# Tuning a minibinder for a bacterial PH domain

The target is a bacterial PH domain-containing protein from Tissierellia.

Target sequence: MEKIDISQRVKDESLYKNASLVLGLILIFLGIKDLDYLKLGLGILFIFYFTYKKKVYLTDEGVLFTYRGLLYNREELIDKKNIQEVLVVKQGLRSTLYFVMEPTAKKVVVETEKLDEIIEFLKKRLRLYIAVESKI

Starting binder: HFLFYLLSIHFAFALEHFRKDVEMMNWVIDIIFERKREEIKEEGGLSEEAEKELERRKKEMRRNMLREAFIDFVHDYL

Predicted complex (target, then binder):
């Protein structure tokens, strides 16, 4: 089964996760030093957030959403037959895809650099209708 | 005091990102449903009953997408 990772590879997201790790370690240290269970608990929660990871793949059967964390692992496959259309919104270096499945839609942020490859996969492999919009 | 100040600044930036995400969500919903409205007009005209049904579907979609946007906000920033 061919999988294409379309998840955003932006270092800014990794910055937030690294900040969460640093804050978590600081709070654990202070909690132990001051015997403050609130700081210790918050520190542990920030460490769990550091391990959280969301990835989106395109497959021949649809769009696969994966959610992974320290004690959590879930996958959700959106079947291509349930996708009514794909709305593409170009926003510069990054673009947003809305997989419309009335009465809801799934949002995926992708790199605009990869957009042509993603659109081709959606049109040819998944045979989905695609509408493109621009927003500055 | 200092920790609360830092958390307040982080939360303010997170809320601004969420607000912008909701604005784009609403714009997208408007685009989708305006297209559906024009399609119905071209097929035979837009009755009062069709208009009410489109508005119900639009409201339901807005509610569902807002729920998912809020869940993503919690996962990404809180």
């Amino acid at each position: 089964m061919e999988k294409i990772d379309i998840s955003q590879r932006v270092k800014d997201e990794s910055l937030y996760k690294n900040a969460s790790l640093v804050l978590g370690l600081i709070l654990i240290f202070l909690g132990i030093k001051d015997l403050d269970y609130l700081k210790l608990g918050l520190g542990i929660l920030f460490i769990f957030y550091f391990t959280y990871k969301k990835k989106v793949y395109l497959t021949d059967e649809g769009v696969l959403f994966t959610y992974r964390g320290l004690l959590y692992n879930r996958e959700e496959l959106i079947d291509k037959k349930n996708i009514q259309e794909v709305l593409v919104v170009k926003q510069g270096l990054r673009s947003t895809l809305y997989f419309v499945m009335e009465p809801t839609a799934k949002k995926v942020v992708v790199e605009t650099e990869k957009l042509d490859e993603i659109i081709e996969f959606l049109k040819k492999r998944l045979r989905l209708y695609i509408a493109v919009e621009s927003k500055i | 005091h200092f920790l609360f100040y830092l958390l307040s600044i982080h939360f303010a930036f997170a809320l601004e990102h969420f607000r912008k995400d909701v604005e784009m969500m609403n714009w997208v919903i408007d685009i989708i449903f305006e297209r559906k409205r024009e399609e119905i007009k071209e097929e035979g005209g837009l009755s009062e009953e069709a208009e009410k049904e489109l508005e119900r579907r639009k409201k339901e979609m807005r509610r569902n997408m807002l729920r998912e946007a809020f869940i993503d906000f919690v996962h990404d920033y809180l």

Nothing here was measured: every structure and outcome comes from computational prediction.

## Round 1

Q: Binder V28 rests against target L87 and Y98, while binder E68 forms a salt bridge with target K106. How does V28A/E68V stack up against the starting design?

A: Roughly level in predicted binding. A28 still reaches Y98, but the K106 bridge disappears, suggesting that neither it nor valine's bulk is essential. Only improvements are carried forward, so the start remains the running best.

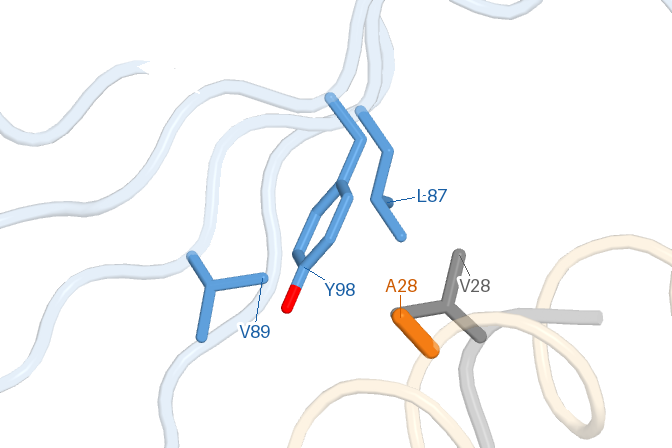
V28A, with the old side chain in gray, the new one in orange, and target L87, V89 and Y98 in blue. Here and below, any dashes link polar atoms that lie close in one sampled model; a bond that most other predictions lack is treated as absent in the text.

## Round 2

Q: Binder M24 and W27 share target V89, N64 hydrogen-bonds to the target's P103 backbone, and M65 covers target Y98, T104 and A105. How does M24Y/W27A/N64A/M65E affect the binder?

A: It probably underperforms the running best by a wide margin. No reliable binding arrangement emerges, so contacts cannot explain the drop, though putting a charge in M65's packed position may contribute.

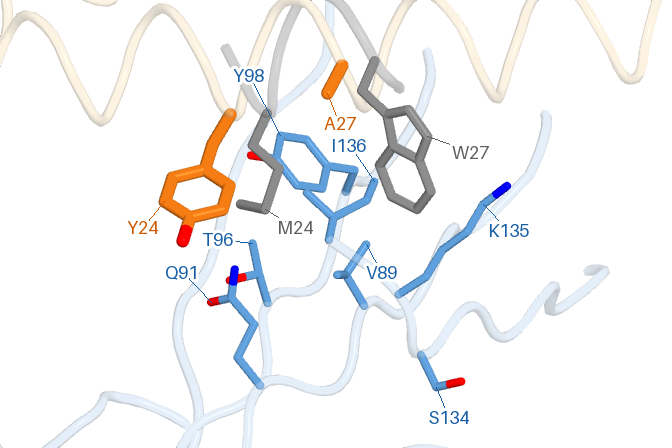
M24Y and W27A beside target V89, Q91, Y98 and K135.

## Round 3

Q: Binder M65 lies against target Y98, T104 and A105, and D76 makes a backbone hydrogen bond to target Y49. Would M65V/D76S lose grip?

A: Yes, its predicted grip loosens. S76 preserves the hydrogen bond, but V65 leaves Y98 and only grazes the others. Valine is probably too short here.

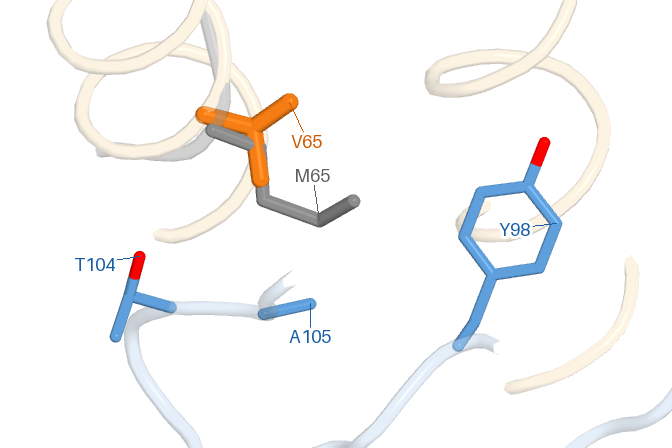
M65V with target Y98, T104 and A105.

## Round 4

Q: Binder I31 touches target E133, R57 forms a salt bridge with target E102, and Y77 brushes target Y16 and Y49. What happens to affinity with I31F/R57K/Y77F?

A: Predicted affinity falls. F31 adds target L87, but K57 loses the bridge and F77 has no lasting contact. Lysine keeps the charge yet may lack arginine's reach.

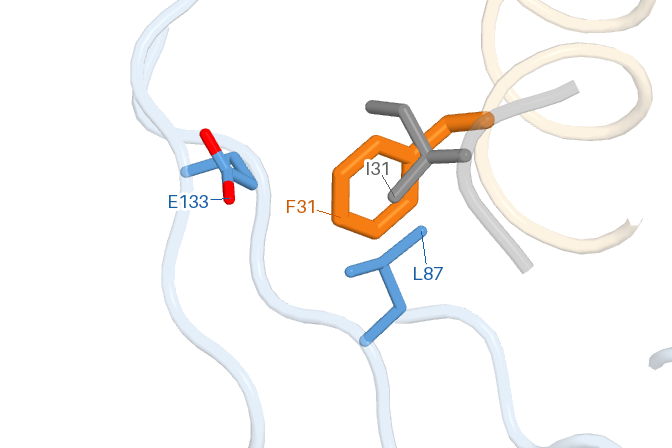
I31F near target L87 and E133.

## Round 5

Q: Binder M25 skims target Y98, V28 meets target L87 and Y98, M61 covers target P103 and T104, and E68 pairs with target K106. Does M25F/V28I/M61L/E68Q bring stronger binding?

A: No, modelled binding weakens. F25 settles against target Y98 and K107, but binder M24 loses much of its packing, L61 leaves P103, and the K106 bridge breaks. The new ring may crowd M24.

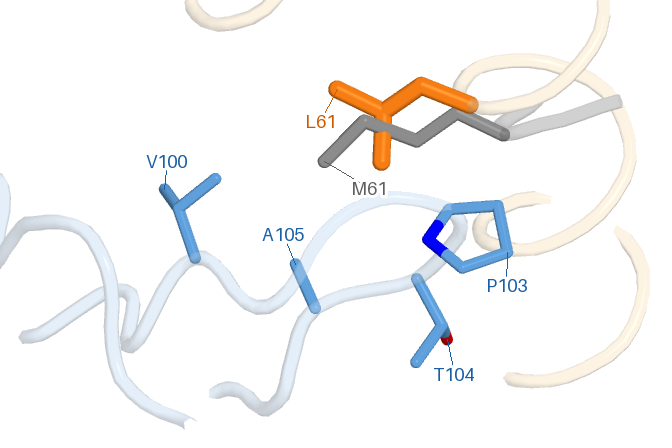
M61L alongside target V100, P103, T104 and A105.

## Round 6

Q: Binder M24 nestles among target V89, Q91, T96 and Y98, W27 lies on target V89 and K135, and F4 and K59 lack steady partners. Does F4H/M24P/W27E/K59R hold the target more firmly?

A: No, less firmly, according to the prediction. P24 only grazes Y98, E27 shifts to target I136, and H4 and R59 stay unengaged. Uncovering V89 probably hurts, and proline may distort the first helix.

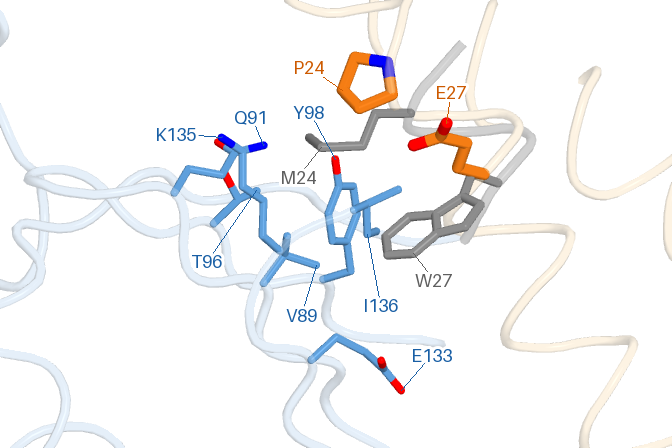
M24P and W27E with target V89, Y98, K135 and I136.

## Round 7

Q: Binder D21 and R57 form salt bridges with target K107 and E102, respectively, while M24 and M61 pack around target V89 and P103. How does D21Y/M24Q/R57K/M61A compare with the running best?

A: Far behind it in the prediction, with no trustworthy placement on the target. Disturbing charge pairs and packing on both helices at once is a plausible cause.

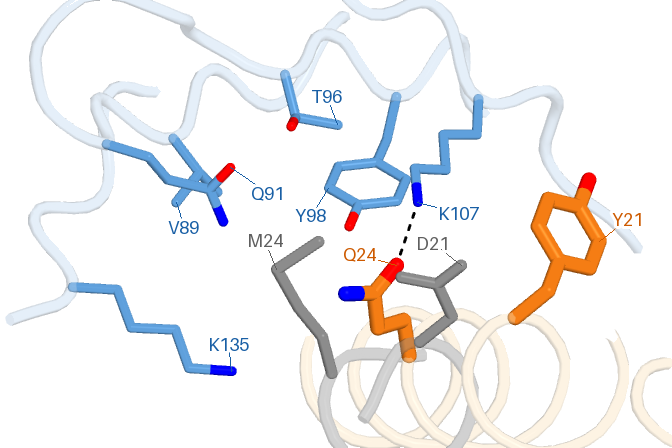
M24Q and D21Y near target V89, Y98 and K107.

## Round 8

Q: Binder F33 brushes target E102, R35 pairs with target E85, and E60 and N64 meet target P103, the latter through a hydrogen bond. How does F33R/R35K/E60D/N64D fare?

A: It probably underperforms the running best. R33 bridges to E102 and K35 to target E133, but the E85 pairing, the P103 hydrogen bond and binder K36's bridge to E102 vanish. The new pairs apparently fail to repay those losses.

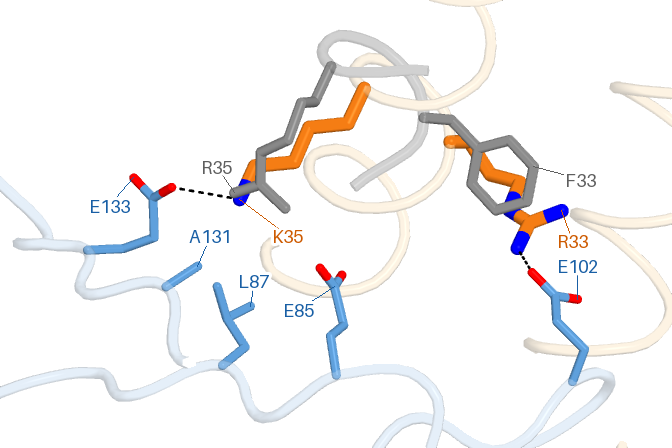
R35K and F33R among target E85, E102 and E133.

## Round 9

Q: Binder F33 skims target E102, R35 bridges to target E85, and M61 rests on target P103 and T104. Would F33V/R35D/M61L loosen the binder's hold?

A: Yes, a looser hold is expected. V33 loses contact, L61 keeps only T104, and D35 puts a negative charge beside E85. Repulsion probably compounds the lost packing.

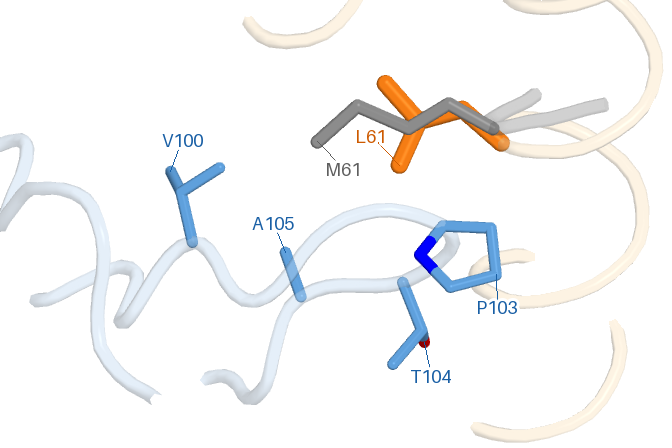
M61L beside target P103 and T104.

## Round 10

Q: Binder W27 leans on target V89 and K135, while L7 and A69 make no consistent contact. How does affinity respond to L7F/W27F/A69T?

A: Predicted affinity rises, making this the running best. F7 reaches L23 and F46 in the target's helices, F27 retains K135, and T69 stays unengaged. Covering that hydrophobic patch with a ring is the likeliest benefit, although L7F is not tested alone.

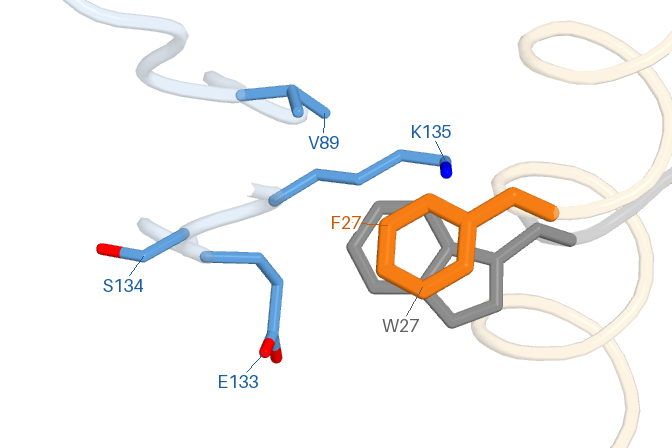
W27F with target V89, S134 and K135.

## Round 11

Q: Binder F13 touches target Y16, V28 meets target L87 and Y98, and R57 and E68 pair with target E102 and K106. Does F13E/V28H/R57G/E68R strengthen binding?

A: No, computed binding weakens sharply, leaving no dependable complex to inspect. Polar groups replace hydrophobic ones, glycine cannot bridge to E102, and R68 might repel K106. Any of these could contribute.

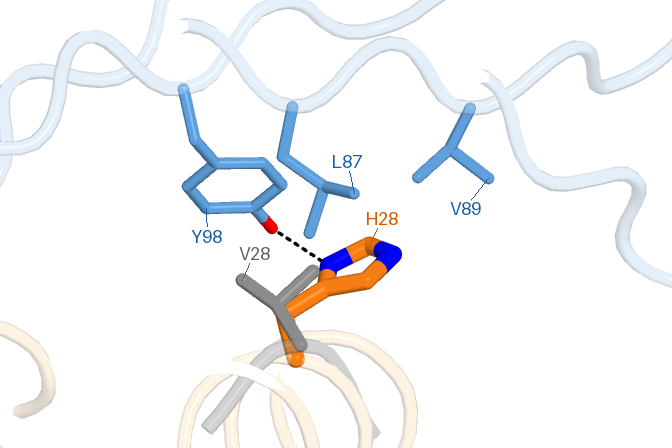
V28H near target L87, V89 and Y98.

## Round 12

Q: Binder F7 covers target L23 and F46, I32 touches target V100, and M65 spans target Y98, T104 and A105. Is the target bound more firmly after F7L/I32V/M65F?

A: No, less firmly in the model. V32 keeps V100 and F65 keeps Y98 and A105, but L7 merely brushes L23. This fits a useful role for the ring at position 7 without isolating it.

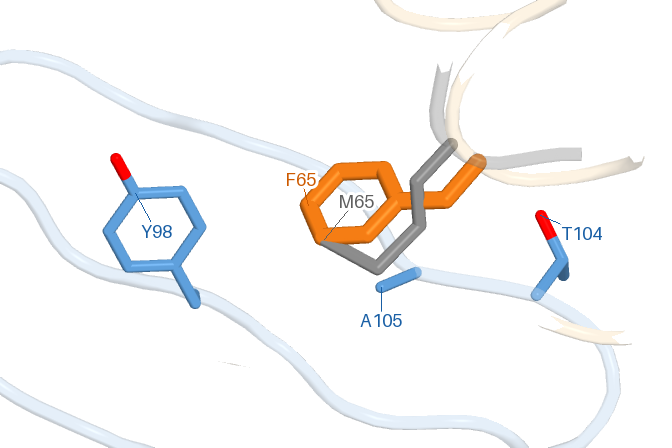
M65F beside target Y98, T104 and A105.

## Round 13

Q: Binder V28 sits against target L87 and Y98, and V74 hardly reaches target Y49. Where does V28A/V74P stand against the running best?

A: Ahead in predicted binding, so both mutations stay. A28 keeps Y98, P74 nestles against target Y49 and F50, and binder H10 gains hydrogen bonds to target Y16 and S20. Since V28A also appeared in the level result of round 1, proline is the likelier contributor, perhaps by reshaping the end of the second helix.

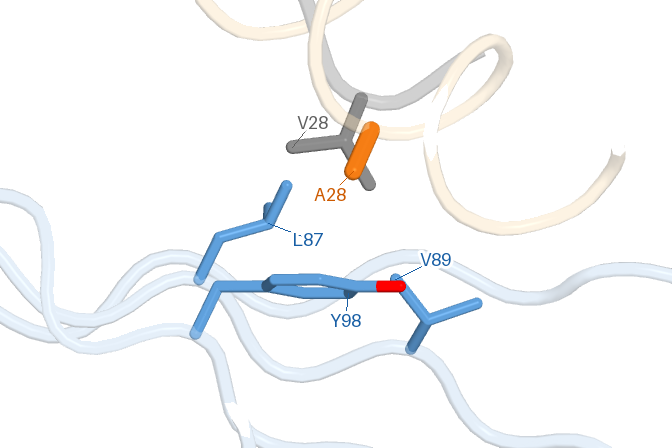
V28A with target L87, V89 and Y98.

## Round 14

Q: Binder L6 grazes target L23, while binder D21, E23 and R57 form salt bridges with target K107, K135 and E102, respectively. What is the effect of L6N/D21Y/E23L/R57Y?

A: It probably falls far short of the running best. Y57 lies against target E102 and P103, but the other mutated residues disengage, and binder H10 loses target Y16. Removing those salt bridges together is the likely cost.

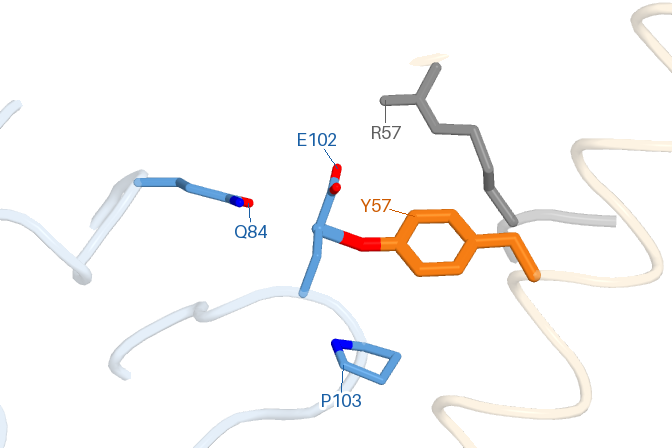
R57Y near target Q84, E102 and P103.

## Round 15

Q: Binder M24 contacts target V89, Q91, Y98 and K135, and I32 meets target L87 and V100. Binder F33 skims target E102, and Y77 rests on target Y16. Would M24V/I32L/F33W/Y77Q lose grip?

A: No, its predicted grip tightens, and it becomes the running best. V24 retains V89 and Q91, L32 keeps its partners, W33 presses against E102, and Q77 only brushes target K107 and V109. Tryptophan's broader ring may outweigh the lost contacts, but no single mutation can take the credit.

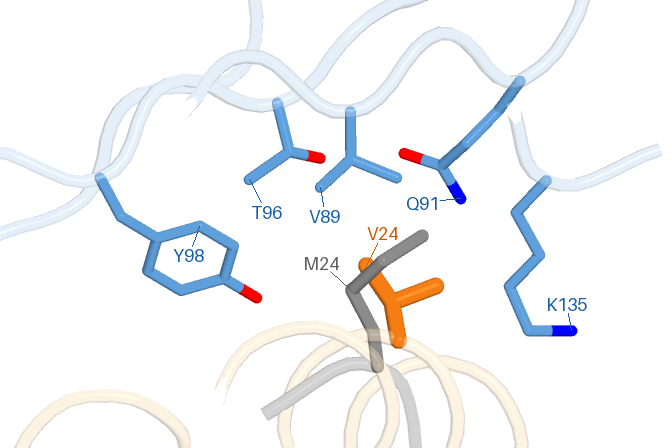
M24V among target V89, Q91, Y98 and K135.

## Round 16

Q: Binder F7 now covers target L23 and L27, while binder F27 lies against target V89, S134 and K135. How does F7A/F27R change affinity?

A: Predicted affinity falls steeply. A7 loses steady contact, and R27 only grazes target K135 and I136. The rings probably anchor separate patches, and arginine may also be unwelcome beside the positive K135.

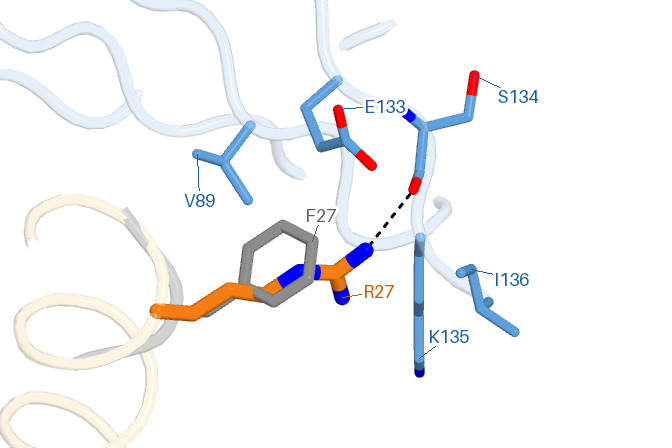
F27R with target V89, S134, K135 and I136.

## What this target wants

The best design comes from round 15 and is predicted to bind far better than the start. It carries L7F/M24V/W27F/V28A/I32L/F33W/A69T/V74P/Y77Q.

Final binder: HFLFYLFSIHFAFALEHFRKDVEVMNFAIDILWERKREEIKEEGGLSEEAEKELERRKKEMRRNMLRETFIDFPHDQL

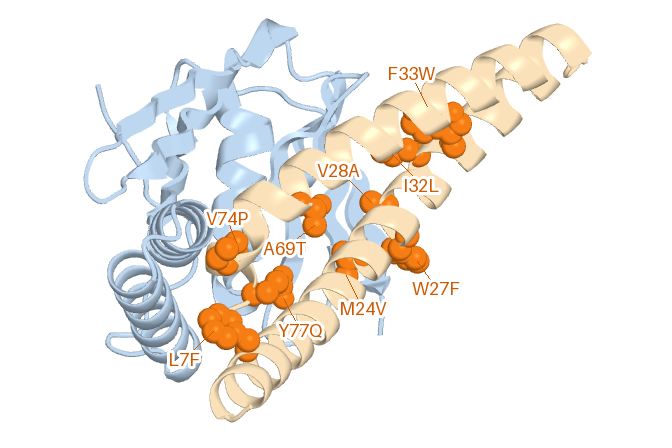
The final complex, with the target pale blue, the binder pale orange and the changed side chains as orange spheres.

Because mutations always came in groups, individual preferences are inferences. Against the target's helices, the predictions favor an aromatic binder F7 on target L23 and L27, a hydrogen-bonding H10 by target Y16 and S20, and a compact P74 on target Y49 and F50.

Across the target's strands and adjoining loops, they favor hydrophobic binder residues: V24 and F27 around target V89, L32 on target L87 and V100, W33 by target E102, and flexible M61 and M65 near target P103 and Y98. Alanine suffices at binder position 28.

They also favor complementary charges, with binder D21 facing target K107, R35 facing target E85, and K36 and R57 facing target E102. They disfavor removing several salt bridges together, placing like charges side by side, stripping the rings from binder positions 7 and 27, and putting charged residues or a mid-helix proline into the hydrophobic contacts.